# Reshaping a minibinder against prephenate dehydratase

The target was prephenate dehydratase from Anaeromyxobacter, an enzyme of phenylalanine biosynthesis.

Target sequence: MRVGYLGPPGTFSEEAVSRCEPVRGAEAVPFPTFADAHEALLRGELDAALLPIENSIEGAVSAVLDLLVHRPGARIRAELLLQVRQHLLARPGTRLEQVRRVLSHPQPLGQCARFLRTRLPAASLEPALSTAEAARKVAAGEPDAAALGPRRAAERYGLEVLAENVQDSDENVTRFVLLAREDAPPTGADRTSIAFTLDRDRPGGLYEVMGEFARRGINLSKIESRPTKQAMGHYVFYLDFEGHRADPAGASALEGVRAQVHELHLLGSYPRTGAPV

Starting 63-residue minibinder: MDEFDKEFLKLMKEFKSPIMNKIFEKIEKKFPKLTAKEKLKIFVKELKKFKKENPGERVRVSN

The site comprised a target helix running from G205 to R215, its flanking loops, and neighboring strands carrying I223 and F237. Every structure and binding outcome here was computed, not measured. Mutations were made in the binder, each time on the running best.

## F24G and K37Q

F24, on binder helix 2, lay against target Y207, M210, G211 and A214, while K37, on helix 3, touched target P203. The variant underperformed the start in silico and could not be placed reliably. Stripping away a broadly packed ring was the likely cost, though K37Q may have contributed.

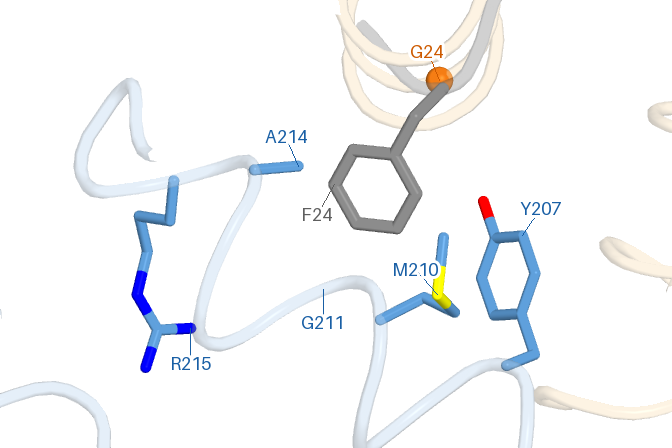
F24G near target Y207, M210, G211, A214 and R215, with the old side chain gray, the new one orange and target residues blue. Dashes in these pictures mark polar contacts in a single prediction; the text goes by what most predictions agree on, which may be fewer bonds.

## F24Q and N63T

F24 was changed again, together with the terminal N63, which only grazed the target. This pair ranked lower, with no dependable binding mode. Polar glutamine probably substituted poorly for the ring on that largely nonpolar patch.

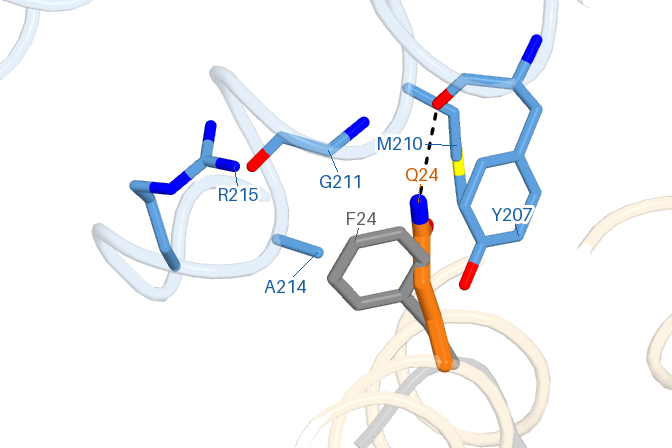
F24Q beside target Y207, M210, G211, A214 and R215.

## M12D and E28N

M12, on helix 1, packed against target I223, and E28, on helix 2, hydrogen-bonded to target Y207. The variant ranked lower, its position uncertain. A charge against isoleucine or a shortened hydrogen-bonding partner could each have been responsible.

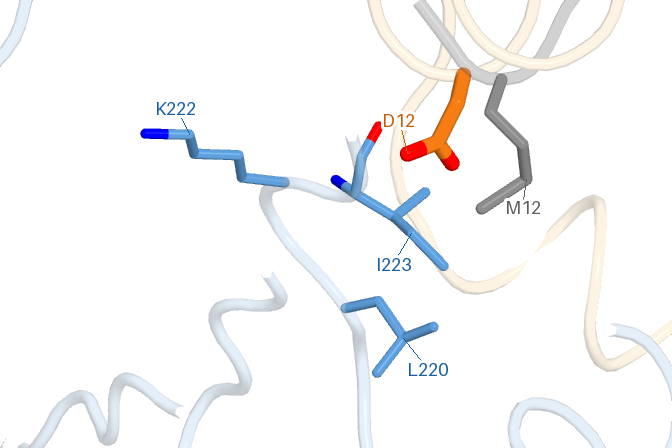
M12D, overlaid on the earlier design's pose, near target L220, K222 and I223.

## M1N and E28L

The binder's M1 rested on target S225, Y235 and F237, and E28 supplied the bond to Y207. Replacing both ranked far lower and left no trustworthy complex. Leucine cannot make that bond and asparagine offers little to aromatic rings, but the two effects were inseparable.

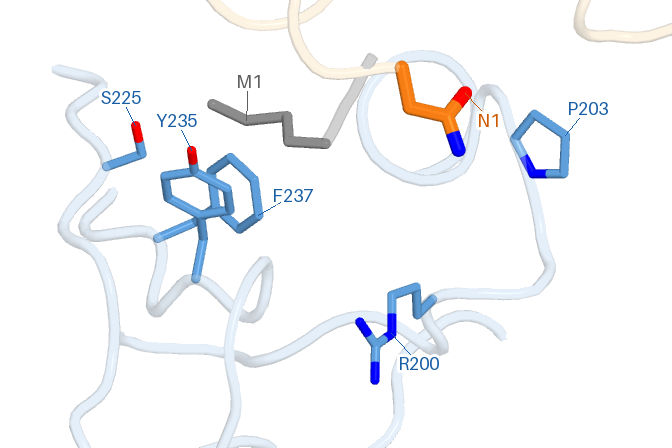
M1N near target R200, P203, S225, Y235 and F237.

## P18K

P18, early in helix 2, packed against target N219. Lysine outperformed it in silico, and this variant became the running best. K18 only brushed N219, so the contacts did not explain the gain.

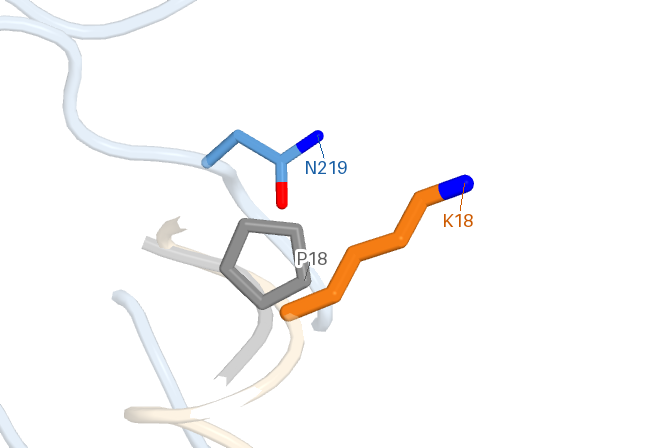
P18K beside target N219.

## E28N and R60V

E28, the partner of target Y207, was changed alongside R60, a loop residue with no persistent target contact. The variant ranked far lower and found no convincing placement. With R60 off the interface, suspicion fell on asparagine's shorter reach and missing charge, although E28 was never changed alone.

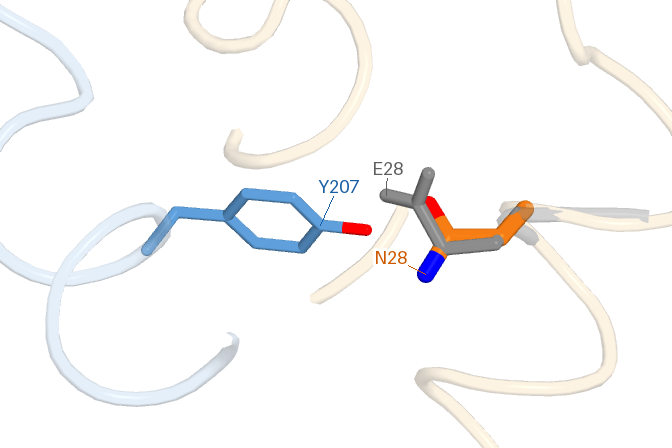
E28N, superimposed on the earlier design's pose, with target Y207.

## F24E and E25L

In the running best, F24 covered target Y207, M210, G211, A214 and R215, while neighboring E25 skimmed A214. The pair underperformed in silico. E24 retained most of those neighbors and hydrogen-bonded to Y207, and L25 packed against R215. As with glycine and glutamine, the likeliest explanation was the loss of the ring's nonpolar surface.

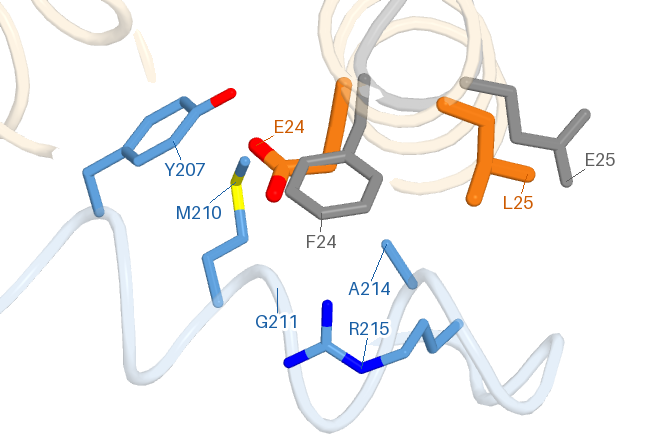
F24E and E25L with target Y207, M210, G211, A214 and R215.

## D2S and M12Y

D2, near the binder's N-terminus, had no lasting target contact, whereas M12 now lay against target L220 and I223. This variant ranked lower. S2 remained uninvolved, Y12 touched M210 and L220 but not I223, and binder F43 lost M210. A rigid ring may have fitted less well than flexible methionine.

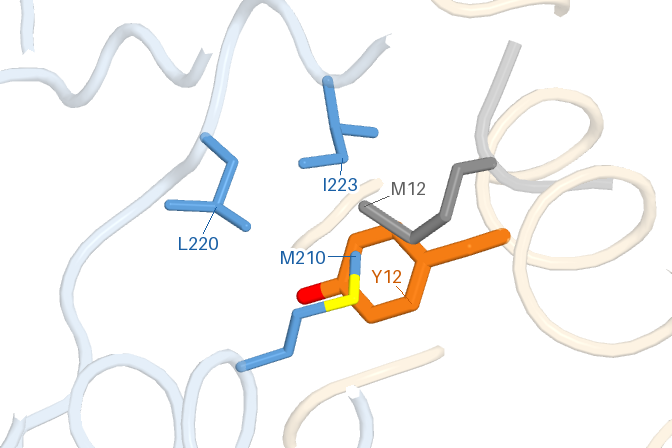
M12Y among target M210, L220 and I223.

## K37L and K39E

These helix 3 lysines touched target P203 and Y207, respectively. The ranking was essentially unchanged, and neither mutation was kept. L37 still met P203, and E39 hydrogen-bonded to Y207 while E28 lost its bond there. Binder D5 gained a bond to the target's G204 backbone. Gains and losses may simply have cancelled.

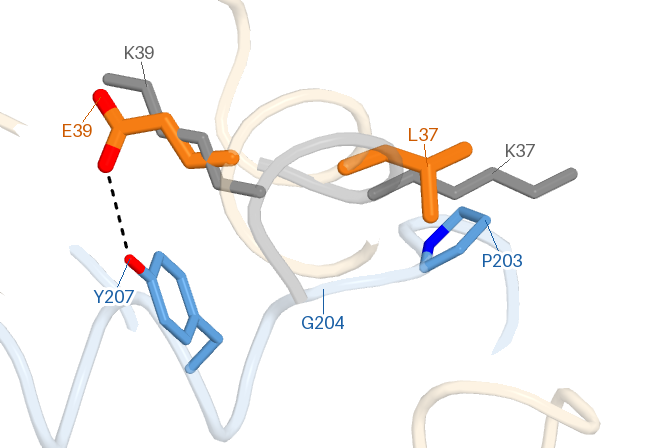
K37L and K39E with target P203, G204 and Y207.

## D5Y

D5, on helix 1, sat against target L206, near the start of the target helix. Tyrosine ranked far lower, and the binder could no longer be positioned with confidence. That spot plausibly favored a small acidic group over a bulky ring.

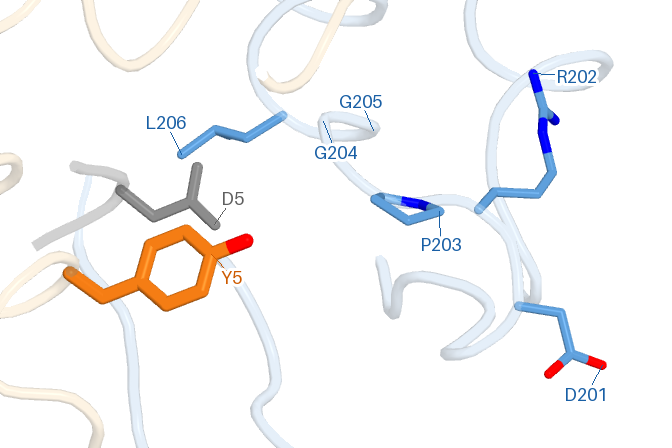
D5Y near the target stretch from D201 to L206.

## F8L and K37Y

F8, on helix 1, packed against target L206 and M210, and K37 against P203. The combination outperformed the running best in silico and replaced it. L8 kept only L206, while Y37 stayed on P203. Tyrosine can stack well on proline, and leucine may have eased crowding, but neither could be credited separately.

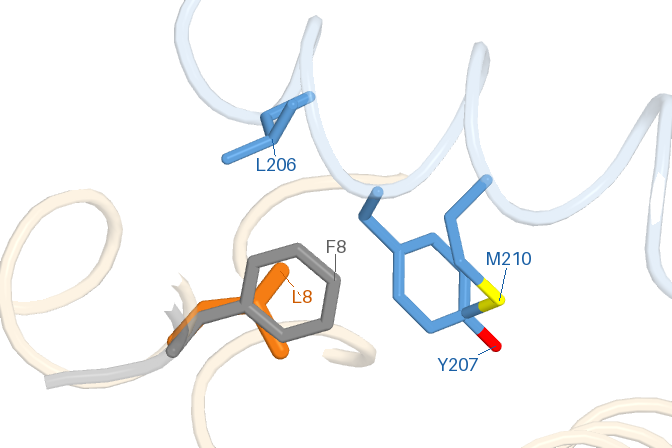
F8L with target L206, Y207 and M210.

## L40F

L40, on helix 3, lay against target Y207. With phenylalanine there, the design ranked far lower. F40 reached both G204 and Y207, but binder A36 lost G204. Despite added contacts from helix 2, the larger ring may have disturbed how helix 3 sat.

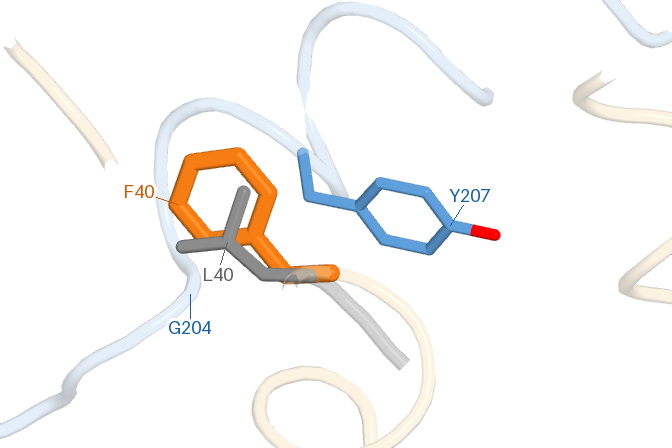
L40F beside target G204 and Y207.

## F43L

F43, further along helix 3, touched target Y207 and M210. Leucine ranked about level and was not carried forward. L43 retained only Y207, suggesting that this position's contact with M210 was dispensable.

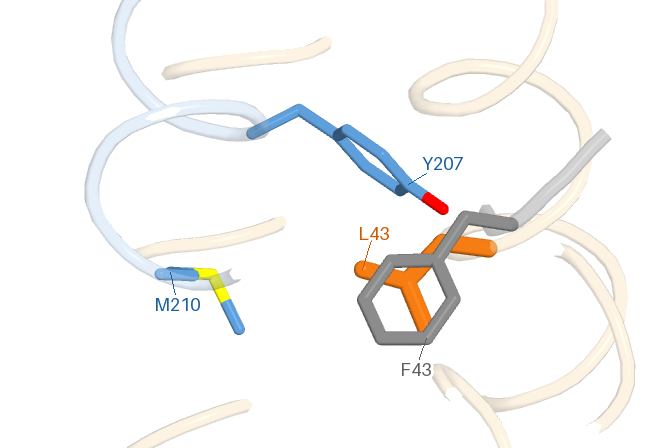
F43L with target Y207 and M210.

## L40N

The leucine against target Y207 was next exchanged for asparagine. This ranked higher and became the running best. N40 still touched Y207, and helix 1 gained contacts: D5 and M12 with L206, and L8 with Y207. Taken with L40F, this suggested that less nonpolar bulk here let the binder settle more closely.

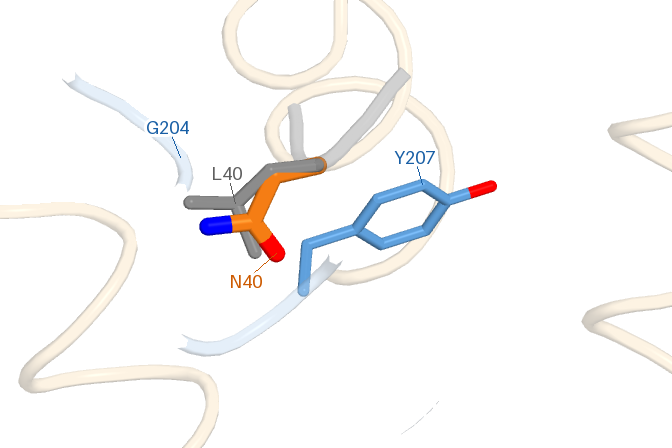
L40N beside target G204 and Y207.

## D5H

D5 was packed against target L206 when histidine replaced it. The variant underperformed in silico. H5 instead met target Y235 and F237, both of which binder M1 lost. Like tyrosine, histidine removed the negative charge and added a ring, and either change could have hurt.

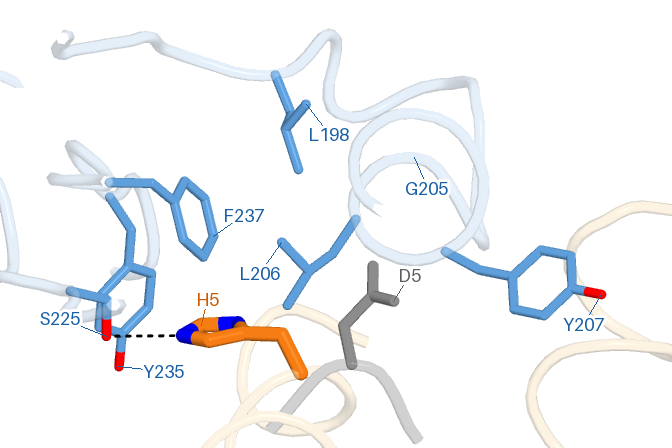
D5H with target L198, G205, L206, Y207, S225, Y235 and F237.

## F15L and R58V

Both were binder loop residues without sustained target contacts. The pair ranked higher and was kept. Neither new residue engaged the target steadily, but binder S17 gained packing on L220 and N21 a hydrogen bond to the I218 backbone, while M1 lost Y235. The benefit was probably indirect and could not be assigned to either mutation.

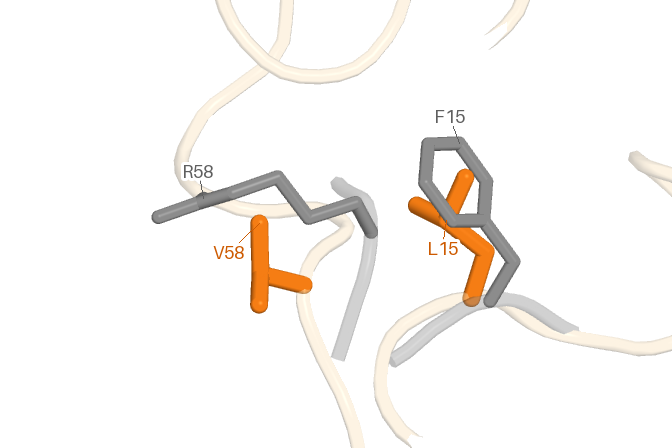
F15L and R58V, with no target residue near enough to draw.

## The resulting design

The overall best carried F8L, F15L, P18K, K37Y, L40N and R58V. It ranked far higher than the start, with a confidently predicted interface.

Final sequence: MDEFDKELLKLMKELKSKIMNKIFEKIEKKFPKLTAYEKNKIFVKELKKFKKENPGEVVRVSN

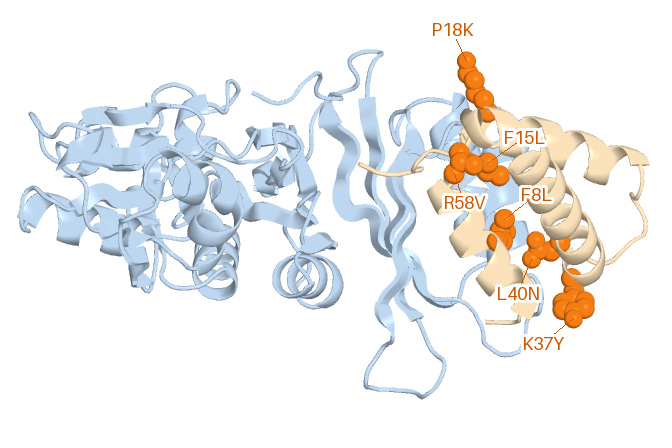
The whole final complex, with the target pale blue, the binder pale orange and side chains differing from the start as orange spheres.

## What this target wants

The predictions favored a nonpolar center, with binder L8, L9 and M12 around target L206, and F24 spread along the target helix from Y207 to R215. Position 24 appeared to want its aromatic ring and position 12 a flexible hydrophobic chain, though both were only changed in pairs. Position 43 accepted leucine or phenylalanine.

Polar contacts framed that center. In the final model, binder D5 hydrogen-bonded to the backbone of target G205, L206 and Y207, as suits an aspartate at a helix's N-terminal end. E28 bonded to Y207 and formed a salt bridge with R215, and K13 paired with target E224. Binder S17 and N21 held the backbone of L220 and I218.

The predictions also favored lysine over proline at binder position 18 and compact, polar asparagine at 40. They argued against rings at 5 and 40 and, less conclusively, against replacing F24, M12 or E28.